Side-chain changes in a minibinder against a CARDB domain-containing protein

The target is a CARDB domain-containing protein from unclassified Diapherotrites, and the sequence here may be just one domain of it.

Target: MPGLNIKTNLFPYRLKLRNREPIRLDFTIANNGVKPKLVSFSLELPPQLGLDKAGMNRVIRKKLPNKMAPGETVKFSYDIFPSKVVETGEYTALLNVSEHFGNYDYELENKNEQVTIRVED

Starting binder, 73 residues: DFDDFIEELAEEFKRELEEEEGEDGELLEYFDEDDQRLFLRFFKRQFGGENLSDSEVRRRFREYFLLFLKSLQ

The site on the target is mostly loops, which carry P2, K35, P36, K67, F101, G102, Y106 and E107, while strands supply E99, L108 and E109. All structures and outcomes here are computed predictions, plausible but not verified by measurement. Each round changes the best binder so far, which I call the working design.

Round 1. D35W/F42I replaces an aspartate that forms a salt bridge with target K35 and a phenylalanine resting against target F101 and Y106. In the prediction, this variant looks like a far worse binder than the starting design. It has no reliable pose, so I can only infer that losing the charge pair, the ring or both is costly.

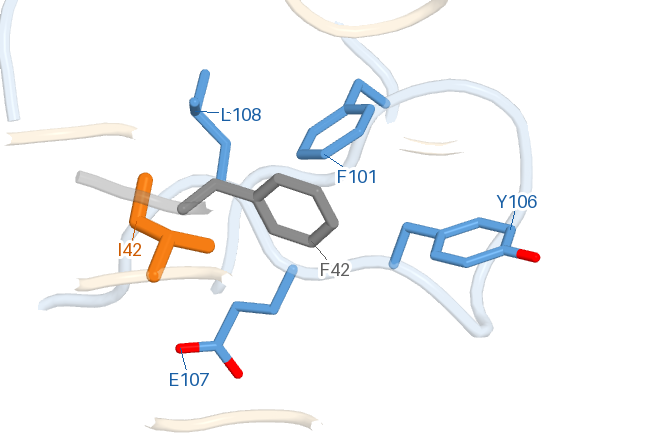
F42I beside target F101, Y106, E107 and L108, with the old side chain gray, the new one orange and target residues blue. Here and below, any dashes link polar atoms that lie close in one sampled model; the text counts only contacts that most of the models share.

Round 2. L38V/F42V shortens the leucine lying against target E109 and again removes the ring that meets target F101 and Y106. The variant is predicted to bind worse. Its placement is uncertain, but the valines may be too short to reach the target, and their branched shape suits helices poorly.

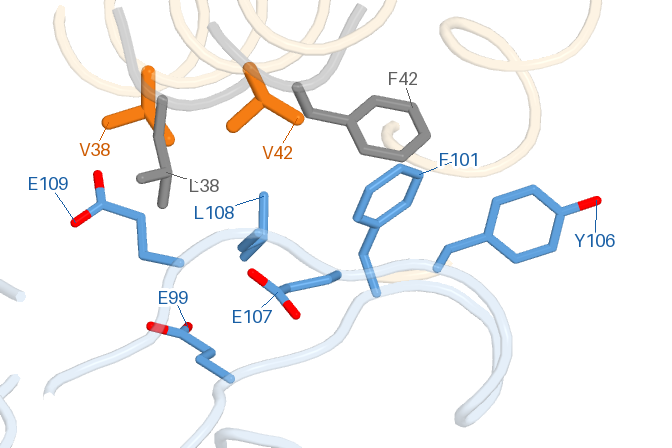
L38V/F42V near target F101, Y106 and E109.

Round 3. D35K/Y64K puts lysines in place of the aspartate paired with target K35 and the tyrosine touching target Y106. Built from the working design, it is expected to be much the weaker binder. No dependable pose emerges. Repulsion from target K35 and lost aromatic packing are both plausible causes.

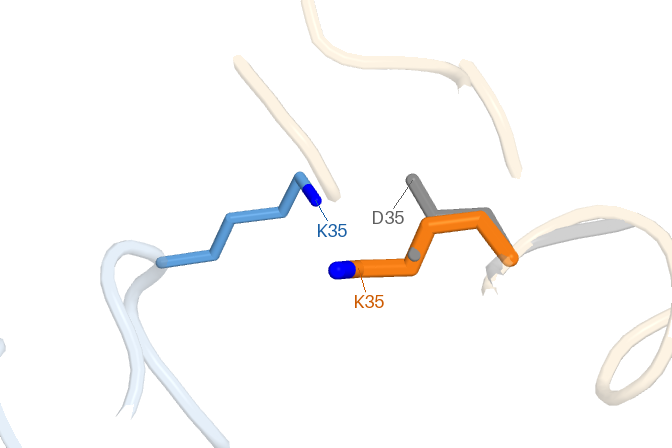
D35K near target K35, with the variant laid onto the earlier design's pose.

Round 4. R41K/R45W changes two arginines, the first bridging to target E109 and the second hydrogen bonding to the backbone of target E107 and L108. After these changes, the predicted affinity is lower. The binding geometry is unresolved, though tryptophan probably cannot reproduce arginine's flexible reach to that backbone.

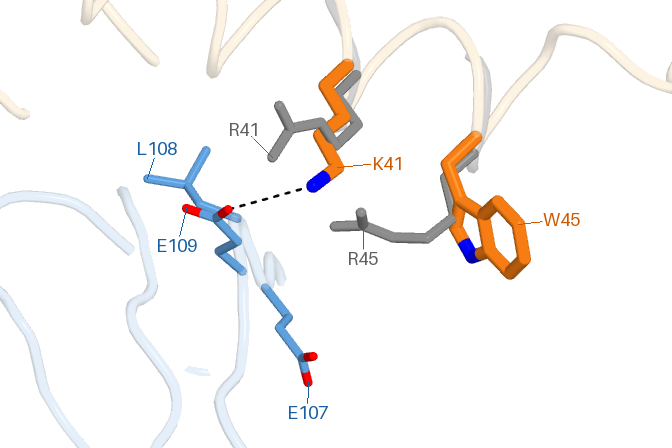
R41K/R45W beside target E107, L108 and E109.

Round 5. D32I/D35S removes the aspartates that form salt bridges with target K35. As modelled, the variant looks like a worse binder than the working design. Neither new residue keeps a steady contact, which suggests that negative charge near this lysine helps, without showing which aspartate matters more.

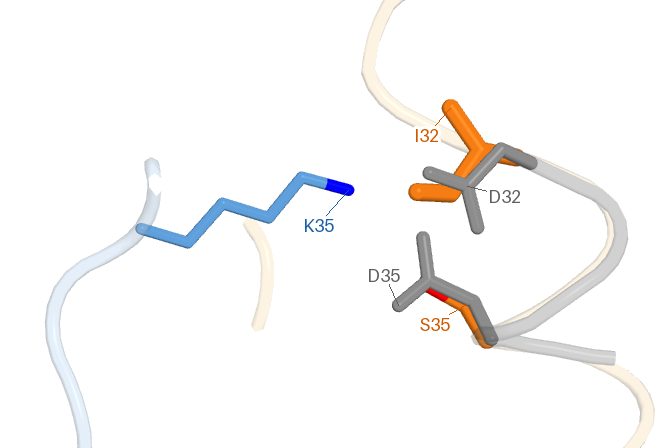
D32I/D35S near target K35.

Round 6. N51G changes a binder loop residue that has no lasting contact with the target. The variant is predicted to bind about as well, so it is not kept. Glycine makes no steady contact either, as fits a position away from the interface.

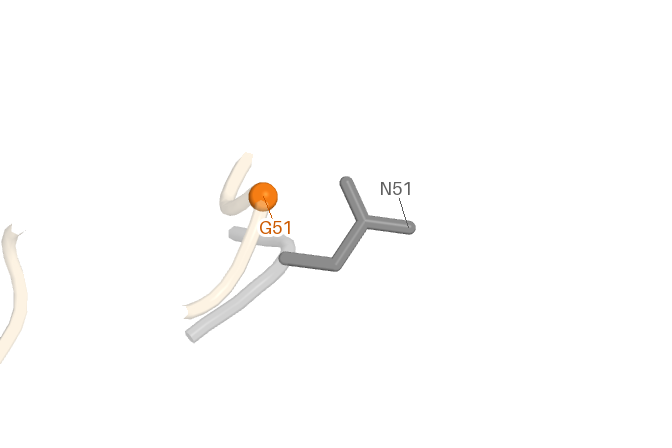
N51G, with no target residue close enough to draw.

Round 7. R41H replaces the helix 3 arginine paired with target E109. The variant is computed to be neither stronger nor weaker than the working design, and arginine stays. Histidine only grazes target L108, so this salt bridge seems dispensable. That points toward R45W as the trouble in round 4, although it does not prove it.

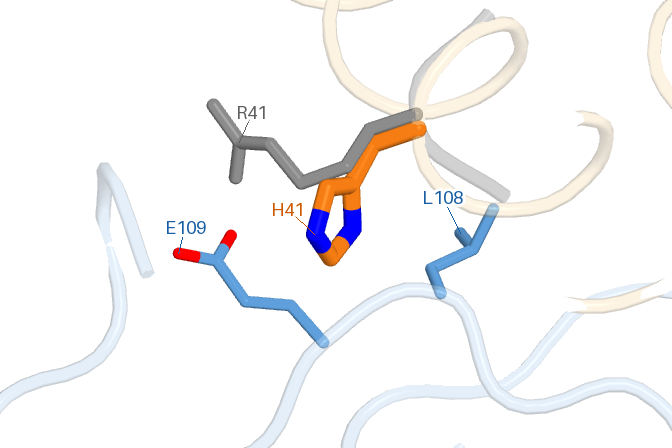
R41H beside target L108 and E109.

Round 8. L67H/F68M alters helix 4, where the leucine covers target F101, G102 and Y106 and the phenylalanine meets target F101 and L108. With these changes, the expected affinity is far lower. The variant cannot be placed reliably. A polar histidine and a missing ring could each spoil the hydrophobic packing around target F101.

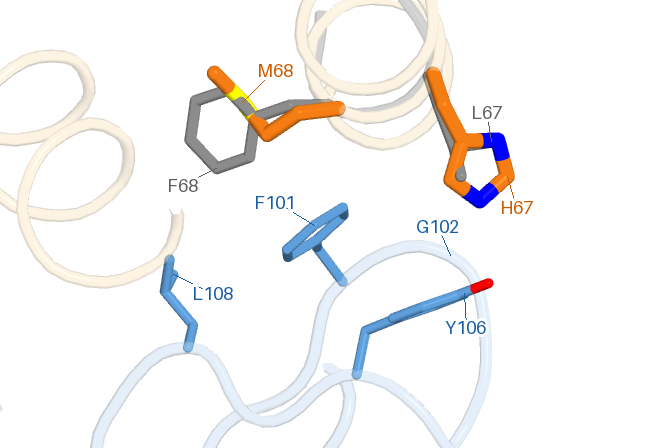
L67H/F68M near target F101, G102, Y106 and L108.

Round 9. F42E/R45K swaps out the ring against target F101 and Y106 and the arginine bonded to the backbone of target E107 and L108. The prediction makes it look like a far worse binder. There is no trustworthy pose, but burying glutamate against aromatic rings is probably expensive, and lysine has less hydrogen bonding capacity than arginine.

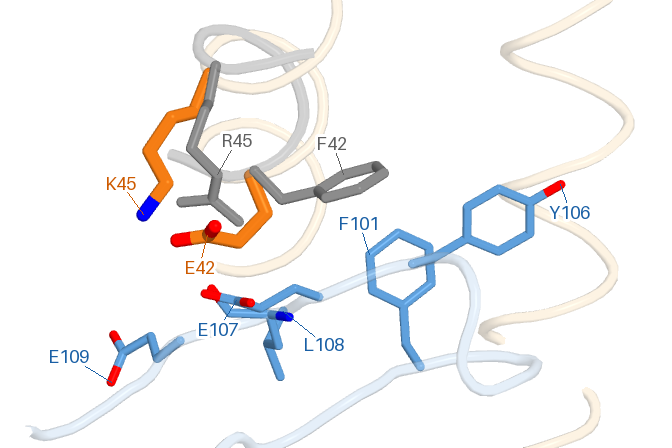
F42E/R45K near target F101, Y106, E107 and L108.

Round 10. L38M/F68G changes the leucine beside target E109 and the phenylalanine against target F101 and L108. The variant is predicted to bind far worse, with no clear pose. I suspect the glycine, which deletes a large side chain and can loosen a helix, but the two changes are not separated.

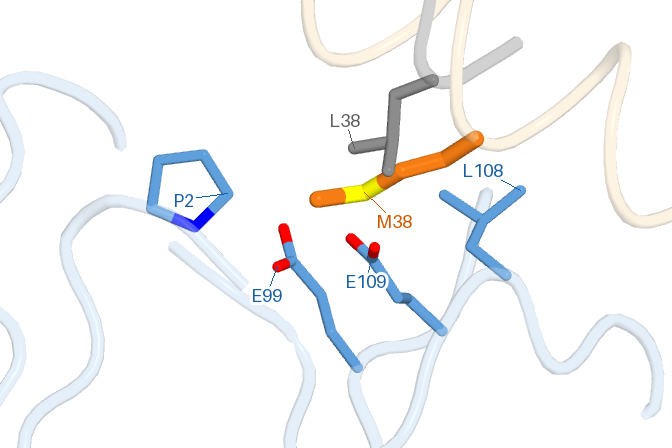
L38M near target P2, E99, L108 and E109.

Round 11. L38F/R45I replaces the same leucine at target E109, along with the arginine reaching the backbone of target E107 and L108. Against the working design, it is modelled as much the weaker binder. Its contacts are uncertain. Isoleucine's side chain cannot hydrogen bond, and phenylalanine may fit poorly beside the target's glutamates.

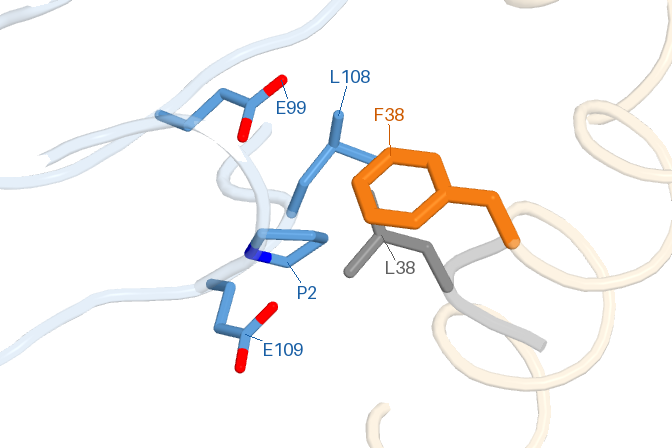
L38F near target P2, E99, L108 and E109.

Round 12. L38Q/L72F changes the leucine against target E109 and a helix 4 leucine that only brushes target K35 and P36. Afterward, the predicted affinity is higher, and this becomes the working design. Binder Q38 hydrogen bonds to target E99 and E109 and lies against target L108. Binder F72 leans on target K35, while binder D32 loses its salt bridge to that lysine. An amide plausibly suits the acidic patch better than leucine does, and a ring can cover lysine's hydrocarbon stem, so either change may contribute.

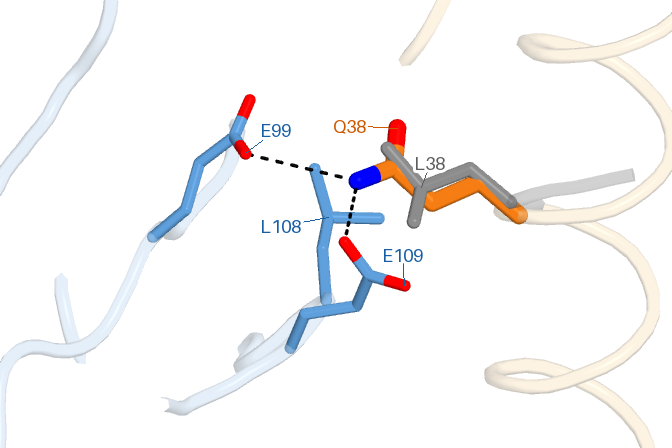
L38Q beside target E99, L108 and E109.

Round 13. F42L, on its own, replaces the ring against target F101 and Y106. This variant looks, by prediction, like a far worse binder than the working design, and it has no convincing pose. Leucine is hydrophobic and comfortable in helices, so the position probably needs phenylalanine's size and flat aromatic face. That also fits rounds 1, 2 and 9.

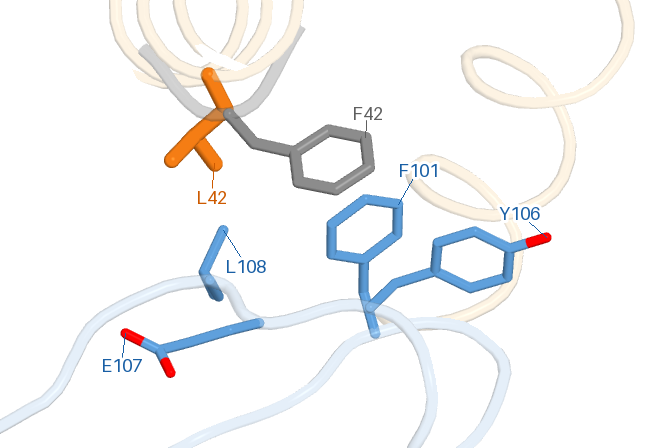
F42L beside target F101, Y106, E107 and L108.

Round 14. E8R/D34N changes acidic residues in helices 1 and 3, neither in steady contact with the target. The variant is predicted to bind better, and both changes carry forward. Binder R8 has no steady contact and binder N34 just skims target P2, so the contacts hardly explain the gain. A less negative binder may approach the target's glutamates more easily.

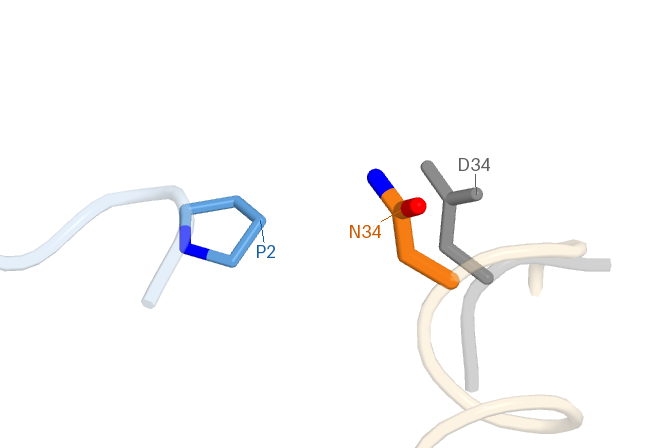
D34N near target P2.

Round 15. N34H replaces that new asparagine at the edge of target P2. Made from the working design, the variant is expected to be neither stronger nor weaker, so asparagine stays. Histidine sits more fully against target P2, which suggests that closer packing here adds little by itself.

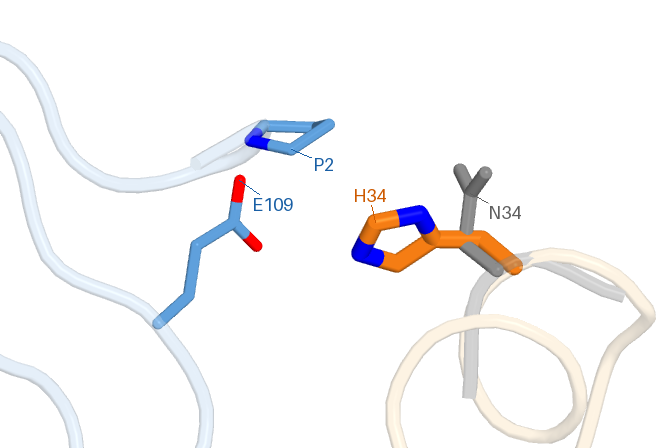
N34H near target P2 and E109.

Round 16. Y30L changes a helix 2 tyrosine that lies against target K35 and makes a backbone hydrogen bond with it. After Y30L, the computed affinity is higher, and the change is kept. Leucine preserves both interactions. Elsewhere, binder N34 now rests on target P2 and binder R37 gains a salt bridge with target E109. The benefit may be indirect, with the smaller side chain letting helix 3 settle differently.

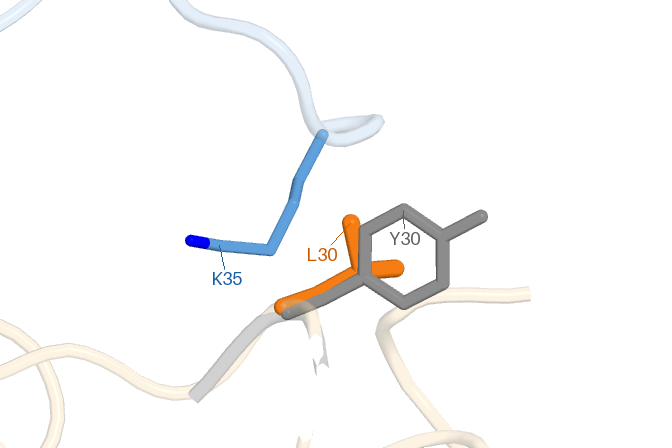
Y30L beside target K35.

Round 17. L67F/F68W enlarges the leucine on target F101, G102 and Y106 and the phenylalanine on target F101 and L108. As modelled, the variant looks like a far worse binder and is dropped. Both new rings keep the same partners. Binder F31, R45 and F72 gain contacts with target K35, the L108 backbone and F101, respectively. However, binder L30 and N34 lose their packing on target K35 and P2, and binder R37 loses its bridge to target E109. The extra bulk may shift the binder into a poorer overall fit.

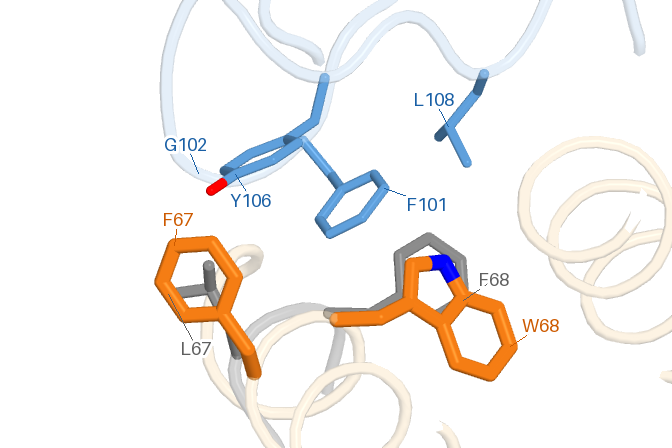
L67F/F68W near target F101, G102, Y106 and L108.

The best design is the one from round 16, carrying E8R/Y30L/D34N/L38Q/L72F. It is predicted to bind far better than the start, and its interface is modelled with confidence.

Final binder: DFDDFIERLAEEFKRELEEEEGEDGELLELFDENDQRQFLRFFKRQFGGENLSDSEVRRRFREYFLLFLKSFQ

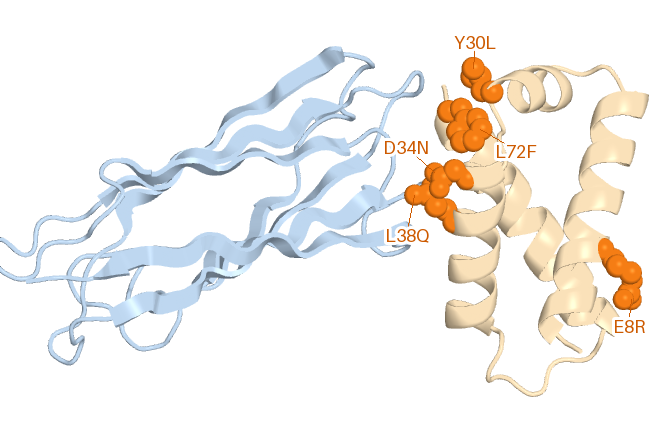
The final complex, with the target pale blue, the binder pale orange and side chains that differ from the start as orange spheres.

The predictions favor a closely fitted hydrophobic patch around target F101 and Y106, formed by binder F39, F42, Y64, L67 and F68. The case for phenylalanine at binder position 42 is clearest, since even leucine fares badly there. The evidence for binder Y64, L67 and F68 comes from paired changes, and F39 is untested.

Around that patch, they favor hydrogen bond donors and positive charge facing the acidic edge: binder Q38 at target E99 and E109, binder R37 at target E109, and binder R45 at the backbone of target E107. Target K35 is best served by a nearby acid, binder D35, with packing from binder L30 and F72. Binder S71 and Q73 add backbone hydrogen bonds with target K67, while binder positions 34, 41 and 51 show some tolerance. On these predictions, avoid shrinking, charging or overfilling the hydrophobic patch, stripping the acids from around target K35, or trading binder R45 for a hydrophobic side chain.